Mutating a minibinder against a histidine phosphatase family protein

The starting design is an 89-residue minibinder that lies along an exposed strand of its target, a histidine phosphatase family protein from an Acidimicrobiaceae bacterium. Every structure and every effect on binding described here comes from computation, with no experiment behind it.

Target sequence: MTLHLVRHAAAGNRSRWDGDDLERPLDERGRRQAESLADFFTDTPIRAVWSSMATRCSQTVAPLAARHERPLELRRELIEGAQPNDLLELIRAEALIEGDLVMCSHGDLIPEVLNRLLREGMSVIGGRGCEKGSVWTLEVRGCDIVSGTYTATP

Starting design: MRHLSLEEAFRVASEAEALAAEGDPAHADEIARAIKALAYRFRGVAEAQRVDGHTQFLMETPGSGRPPVLFPTPEAALKYFREKLRRLQ

Co-folded model of the target and the binder:
Amino acid sequence: MTLHLVRHAAAGNRSRWDGDDLERPLDERGRRQAESLADFFTDTPIRAVWSSMATRCSQTVAPLAARHERPLELRRELIEGAQPNDLLELIRAEALIEGDLVMCSHGDLIPEVLNRLLREGMSVIGGRGCEKGSVWTLEVRGCDIVSGTYTATP
Amino acid sequence: MRHLSLEEAFRVASEAEALAAEGDPAHADEIARAIKALAYRFRGVAEAQRVDGHTQFLMETPGSGRPPVLFPTPEAALKYFREKLRRLQ
């Protein structure tokens, strides 16, 4: 199984948003990032697309989901402020199902999950980061996440 | 809301797919009604949402323990229900 952890794309300035933060949408750059992300996955069969309920997350992965004719599953384990162990339990429960899984989440949760995987022995191939719109591609073998590759600009 | 029979559900899906293919905004309410009826057949409650000039659908399945599902377009929702209906044949 291959898992792709996506940080939501650019969504403008939180302090200039006048509504519910969960409803804050992607900005123009973020919408271009979402289309580029869909292009990045063009030749990759996607089994499932999961997202935080935040609009900026669902908008980031909606173009790739539409191209792959997949719905988005909205998971509480992907929200801003979620517990890394809850997401890790979900990842391990999915590990025996073949195919690529895309998860869109936030800049607090993704690094916390990656740090725990590194402590458990995950190898990193290439550089590291967690920029908006970026992808961590994780290889899962059995119940172990064995390696990760970071793509800053998909 | 009334549960569609399998035959009725196939007919509703086919009619909504044809309307969606025309791309006329005047059909939006009829397509939404069809998606809600199809969701109900599968014990779901779907809600239409306007986001940035587009219509998407949020579906919940109360009592199932399953997560909510977001369909980014009416076409994605109709494709999903078409596949579920085919499995029942």
């Amino acid at each position: 199984m291959t898992l792709h952890l996506v940080r939501h794309a650019a969504a403008g300035n939180r302090s200039r948003w006048d509504g519910d933060d969960l409803e804050r949408p992607l900005d123009e750059r973020g919408r271009r990032q979402a289309e580029s992300l869909a292009d990045f996955f063009t030749d990759t069969p996607i089994r499932a697309v999961w997202s935080s309920m935040a609009t900026r997350c669902s908008q980031t992965v909606a173009p790739l989901a539409a191209r792959h004719e997949r719905p988005l599953e909205l998971r509480r384990e992907l929200i801003e402020g979620a517990q890394p162990n809850d997401l890790l339990e979900l990842i391990r429960a999915e590990a025996l199902i073949e195919g690529d899984l895309v998860m869109c989440s936030h800049g607090d949760l993704i690094p916390e999950v990656l740090n725990r995987l590194l402590r458990e022995g995950m190898s990193v191939i290439g550089g590291r980061g967690c920029e908006k719109g970026s992808v961590w591609t994780l290889e899962v073998r059995g119940c172990d996440i064995v390696s990760g590759t970071y793509t800053a600009t998909p | 809301m009334r549960h569609l029979s399998l035959e009725e559900a196939f007919r509703v899906a086919s009619e909504a797919e044809a309307l969606a293919a025309e791309g006329d905004p005047a059909h939006a309410d009829e397509i939404a009604r069809a998606i809600k009826a199809l969701a109900y057949r599968f014990r779901g409650v779907a809600e239409a949402q306007r986001v940035d000039g587009h219509t998407q659908f949020l579906m919940e399945t109360p009592g199932s323990g399953r997560p909510p599902v977001l369909f980014p377009t009416p076409e994605a929702a109709l494709k999903y229900f078409r596949e579920k209906l085919r499995r029942l044949q």

The binder's third strand and the loop before it pair with the target, with backbone hydrogen bonds from binder P68 to target L74 and from binder L70 to target L72. Binder L70 also packs against both leucines. Binder V69, F71 and Y80 gather around target P71, binder P67 rests on target E73 and R75, and binder P72 meets target A66 and L72. Binder K79 forms a salt bridge with target E69, and binder D52 hydrogen-bonds to target Q59.

Each variant is made from the incumbent, the best design so far, and compared with it. All mutations are in the binder.

1. Is V51T with L58N expected to help or hurt? It hurts badly. Binder V51, in the first strand, only grazes target Q59, and binder L58, in the second, only grazes target L74. With both made polar, the variant has no reliable placement on the target. Such light contacts hardly explain this, so the two residues may matter more for supporting the binder's own sheet.

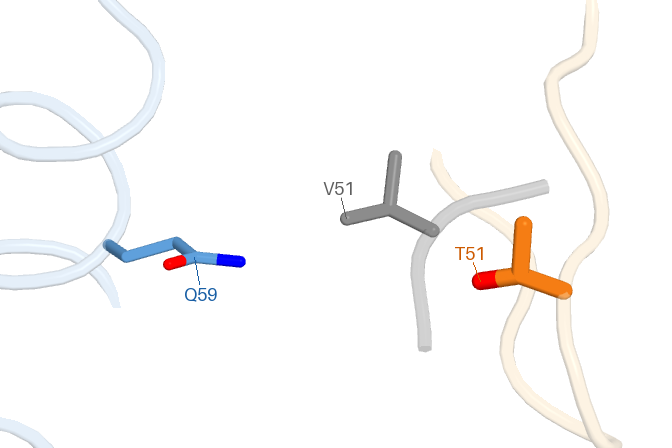
V51T near target Q59, overlaid on the earlier design's pose, with the old side chain gray, the new one orange and target residues blue. The close-ups each come from a single predicted structure, whose polar contacts are dashed; a bond that most other predictions lack is treated as absent in the text.

2. Is the F71H, Y80F variant predicted to bind more tightly than the incumbent? No, far less tightly. Binder F71, in the third strand, and Y80, in the third helix, both press on target P71, and aromatic faces suit a proline ring. Histidine is smaller and more polar, while phenylalanine lacks tyrosine's hydroxyl. No convincing complex emerges, and either change could be responsible.

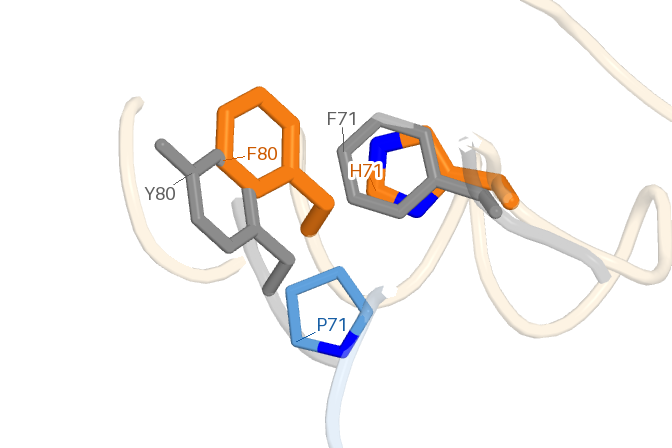
F71H and Y80F beside target P71.

3. Do L58D and P67W make this a weaker binder in the model? Yes, much weaker. Binder P67 lies against target E73 and R75, just ahead of a backbone hydrogen bond. Tryptophan trades its rigidity for bulk, while aspartate puts a charge where binder L58 brushes the nonpolar target L74. Either could explain why the binding pose becomes uncertain.

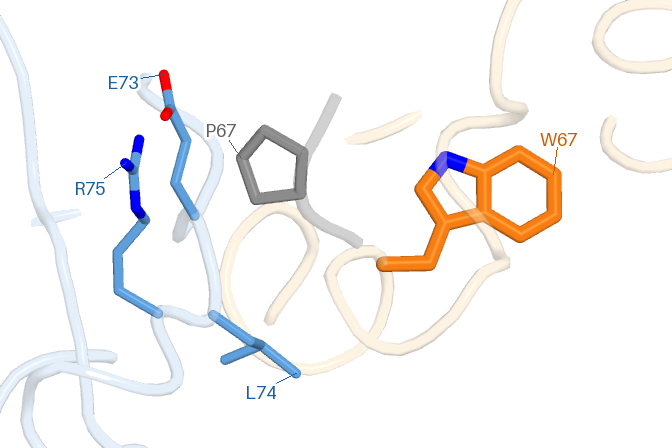
P67W overlaid on the earlier design's pose, with target E73, L74 and R75.

4. Is L58H with L70F bad news for predicted binding? Yes, it suffers heavily. Binder L70 sits at the heart of the strand pairing, against target L72 and L74, where a broad, flat ring may fit poorly. Binder L58 also becomes more polar beside target L74. The variant has no dependable pose from which to separate these effects.

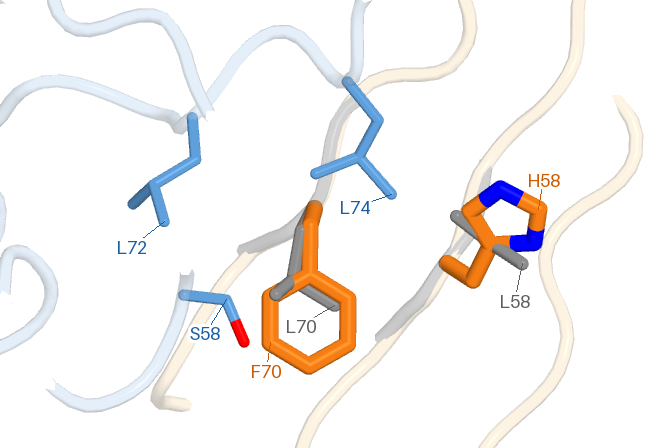
L70F and L58H overlaid on the earlier design's pose, with target S58, L72 and L74.

5. Do V69F and F71H leave computed binding better or worse? Far worse. Both third-strand residues touch target P71 in the incumbent, and the variant cannot be placed with confidence. F71H has now appeared in two large losses, which casts suspicion on it, though it is never tested alone.

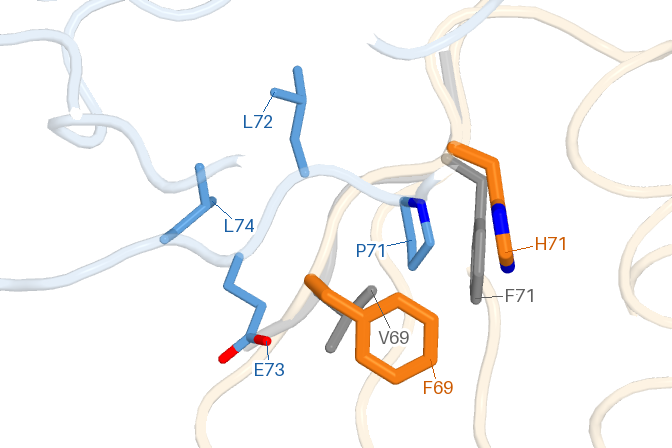
V69F and F71H beside target P71, L72, E73 and L74.

6. Does L70E with Y80P help or hurt in the prediction? It hurts a great deal. Glutamate brings a charge to where binder L70 meets target L72 and L74. Proline removes the binder's Y80 ring from target P71 and may distort the third helix. Either could account for the lack of a credible complex.

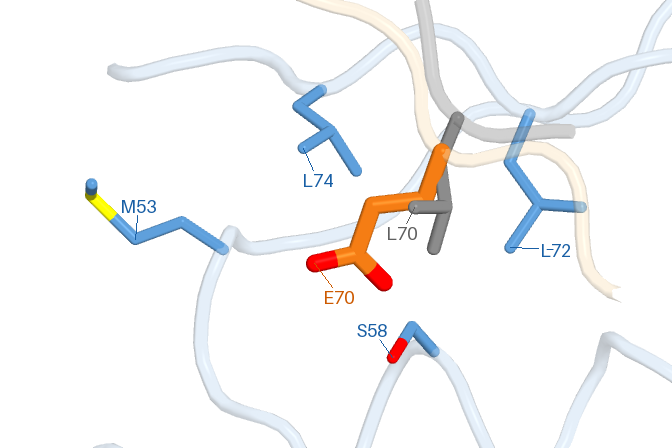
L70E overlaid on the earlier design's pose, with target M53, S58, L72 and L74.

7. Is the F10L variant expected to bind more tightly than the incumbent? No, about as tightly. Position 10, in the binder's first helix, makes no lasting target contact with either side chain. The hydrogen bond from binder D52 to target Q59 disappears, which suggests that it contributes little. The starting design remains the incumbent.

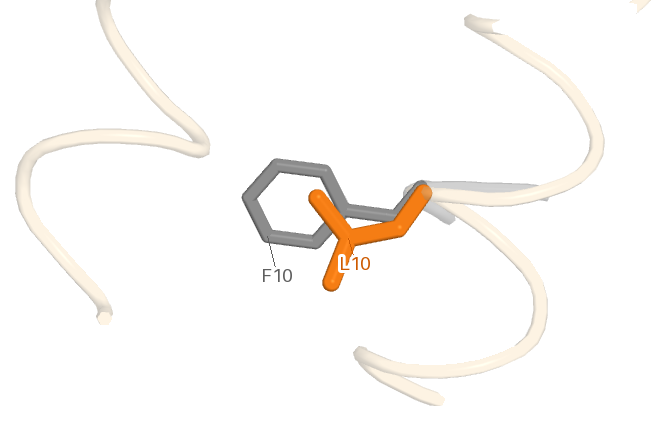
F10L, with no target residue close enough to draw.

8. Do P67K and F71I weaken modelled binding? Yes, greatly, and no trustworthy pose remains. A flexible lysine replaces the binder proline resting on target E73 and R75, where it could meet both attraction and repulsion. Isoleucine keeps binder position 71 nonpolar but takes the aromatic face away from target P71. Their shares of the loss are unknown.

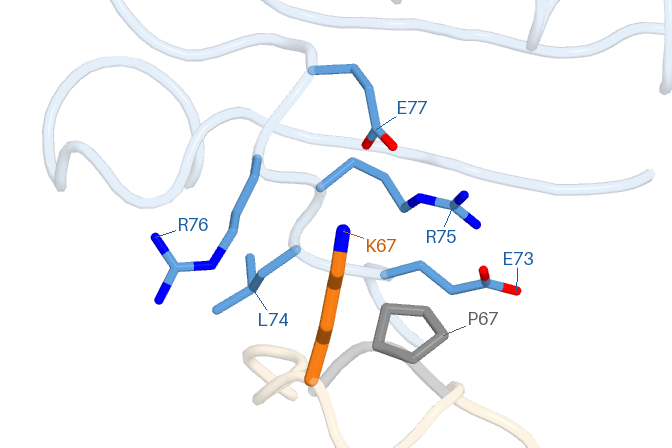
P67K overlaid on the earlier design's pose, with target E73, L74, R75, R76 and E77.

9. Is R43D bad news for predicted binding? No, good news: binding improves. This binder loop position has no steady contact with the target before or after, and the bond from binder D52 to target Q59 is again lost. The contacts do not explain the gain, although the charge reversal might act at a distance. R43D is carried forward in the new incumbent.

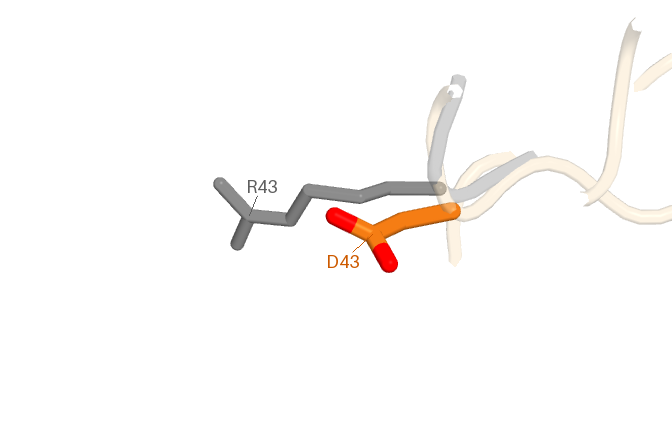
R43D, with no target residue near enough to show.

10. Do L70F and P72D leave the binder better or worse off in the calculation? Much worse, with no convincing placement. In the incumbent, binder L70 lies on target L72, and binder P72 nestles against target A65, A66 and L72. That nonpolar patch offers aspartate no charged partner. L70F also features in an earlier loss, so it may share the blame.

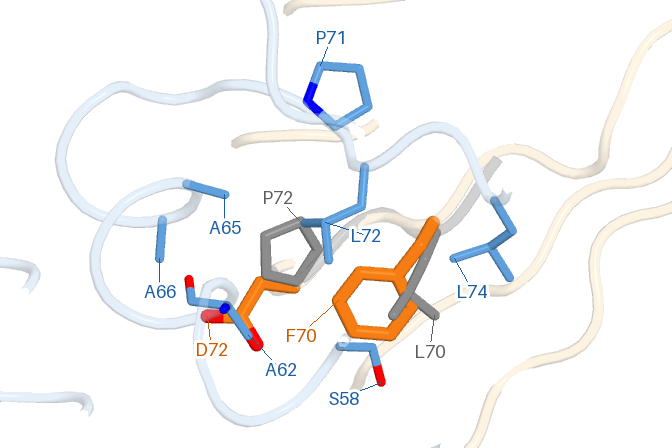
P72D and L70F overlaid on the earlier design's pose, with target residues including A65, A66, L72 and L74.

11. Is E60V predicted to help or hurt? Neither. Position 60, in the binder's second strand, has no consistent target contact as glutamate or valine. A close approach between two positive charges, binder K79 and target R70, goes away without evident benefit. The incumbent stays.

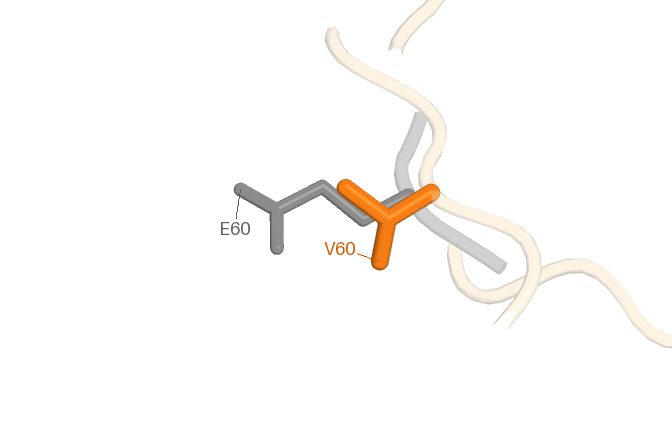
E60V, with no target residue within drawing range.

12. Is the E60V, V69L variant computed to bind more tightly than the incumbent? Yes, more tightly. Binder V69 touches target P71, whereas the longer leucine lies against target E73, perhaps along the nonpolar part of its side chain. Binder V60 still makes no steady contact. Binder P72 loses its contact with target L72, and binder K79 again parts from target R70. Since E60V alone is neutral, V69L probably supplies the gain. Both mutations are carried forward.

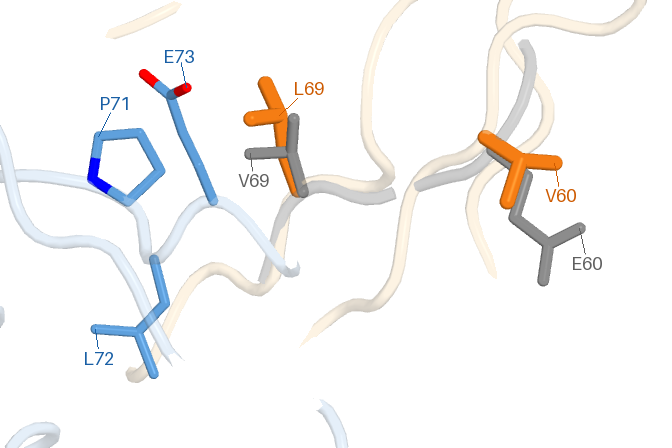
V69L and E60V, with target P71, L72 and E73.

13. Do E75A and A76V make this a weaker binder in the model? No, a much stronger one. Neither third-helix position has a lasting target contact in the incumbent. Binder A75 still has none, but binder V76 reaches target E69, R70 and P71, while binder P72 gains contacts with target A62 and L72. Valine plausibly fills a gap against the target loop, though losing the glutamate's charge near target E69 could also help, and neither mutation is tested alone. Both are kept.

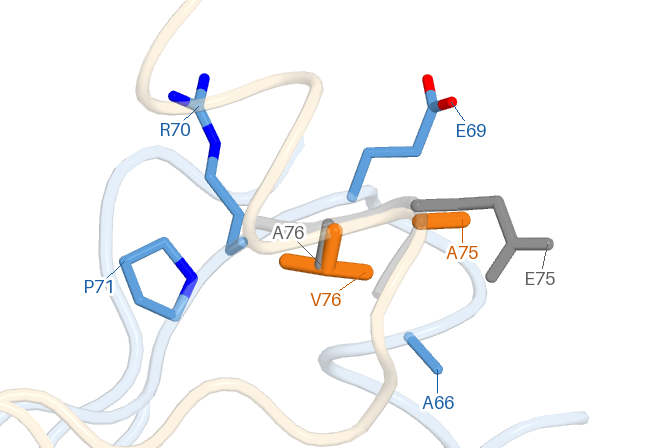
A76V and E75A, with target A66, E69, R70 and P71.

14. Is P72L with E83R bad news for expected binding? Yes, binding suffers. Binder P72 touches target A62, A65, A66 and L72, but leucine keeps only target A62 and L72, so the compact proline seems the better fit. In the third helix, binder E83 has no steady contact. Arginine there hydrogen-bonds to the backbone of target E69 but also brings a positive charge close to target R70. Lost packing, repulsion or both may outweigh the new bond, and the incumbent stays.

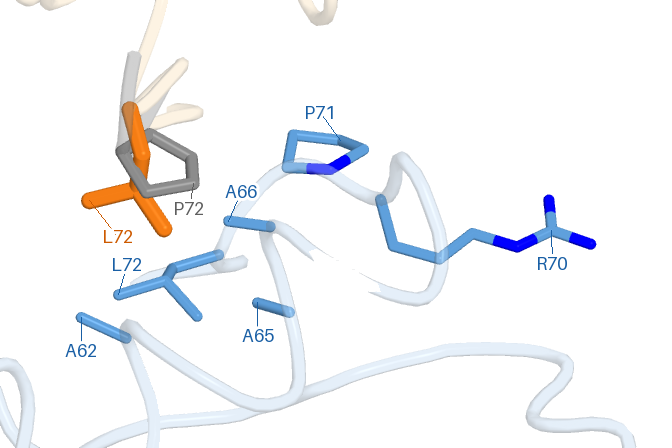
P72L among target A62, A65, A66, R70, P71 and L72.

15. Do L69Y and L70Y leave predicted binding better or worse? Far worse. Binder Y69 keeps the leucine's contact with target E73, adds a hydrogen bond to it and touches target P71. Binder Y70 retains its backbone bond and packing with target L72 but loses target L74. Poor fit at position 70 is a plausible cause, consistent with the other variants that put a ring there, but it is not isolated.

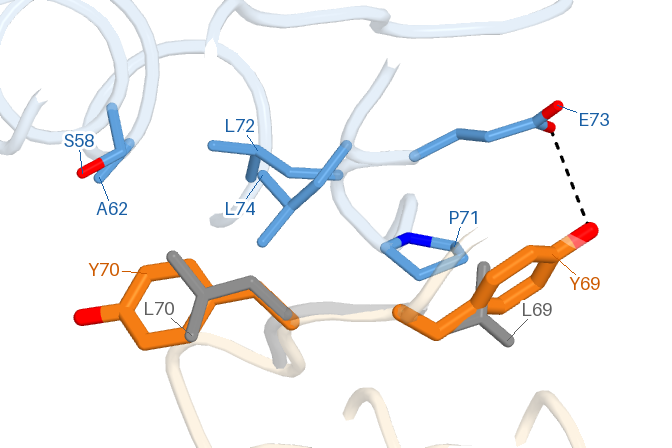
L70Y and L69Y, with target residues including P71, L72, E73 and L74.

The best design overall is variant 13, which carries R43D, E60V, V69L, E75A and A76V. Its interface is modelled with confidence, and it is predicted to bind far better than the starting design.

Final design: MRHLSLEEAFRVASEAEALAAEGDPAHADEIARAIKALAYRFDGVAEAQRVDGHTQFLMVTPGSGRPPLLFPTPAVALKYFREKLRRLQ

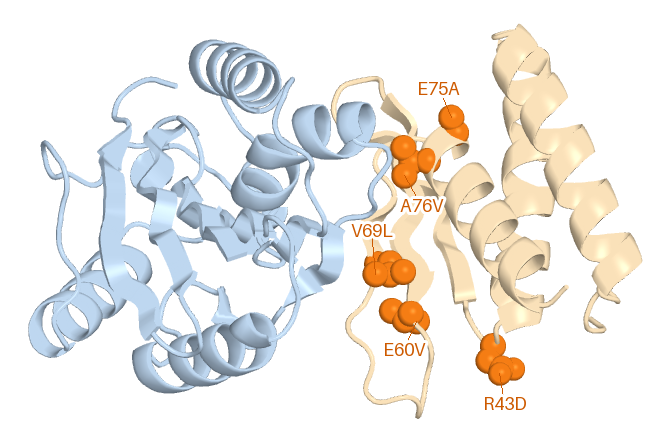
The final complex, with the target pale blue, the binder pale orange and side chains that differ from the start as orange spheres.

Against this target, the predictions favor a binder that pairs its backbone with target L72 and L74, through binder L70 and P68, and surrounds that pairing with closely fitting nonpolar side chains. On the binder, they favor leucine at 69 against target E73, leucine at 70 against the two target leucines, and phenylalanine at 71 on target P71. Binder prolines flank this stretch, P67 on target R75 and P72 on target A62, A65, A66 and L72. From the third helix, the best design sets valine at 76 against the target loop from E69 to P71, alongside alanine at 75, and keeps the salt bridge from binder K79 to target E69. Aspartate at binder position 43 is favored for reasons the contacts do not reveal.

The predictions argue against rings or charge at binder position 70, polar residues at 58, and replacing binder P67, F71 or P72. Each of these warnings rests on paired mutations, so none convicts a single change. Extra hydrogen bonds are no guarantee either: both variants that gain one at a mutated position also lose nonpolar contacts and are predicted to bind less well.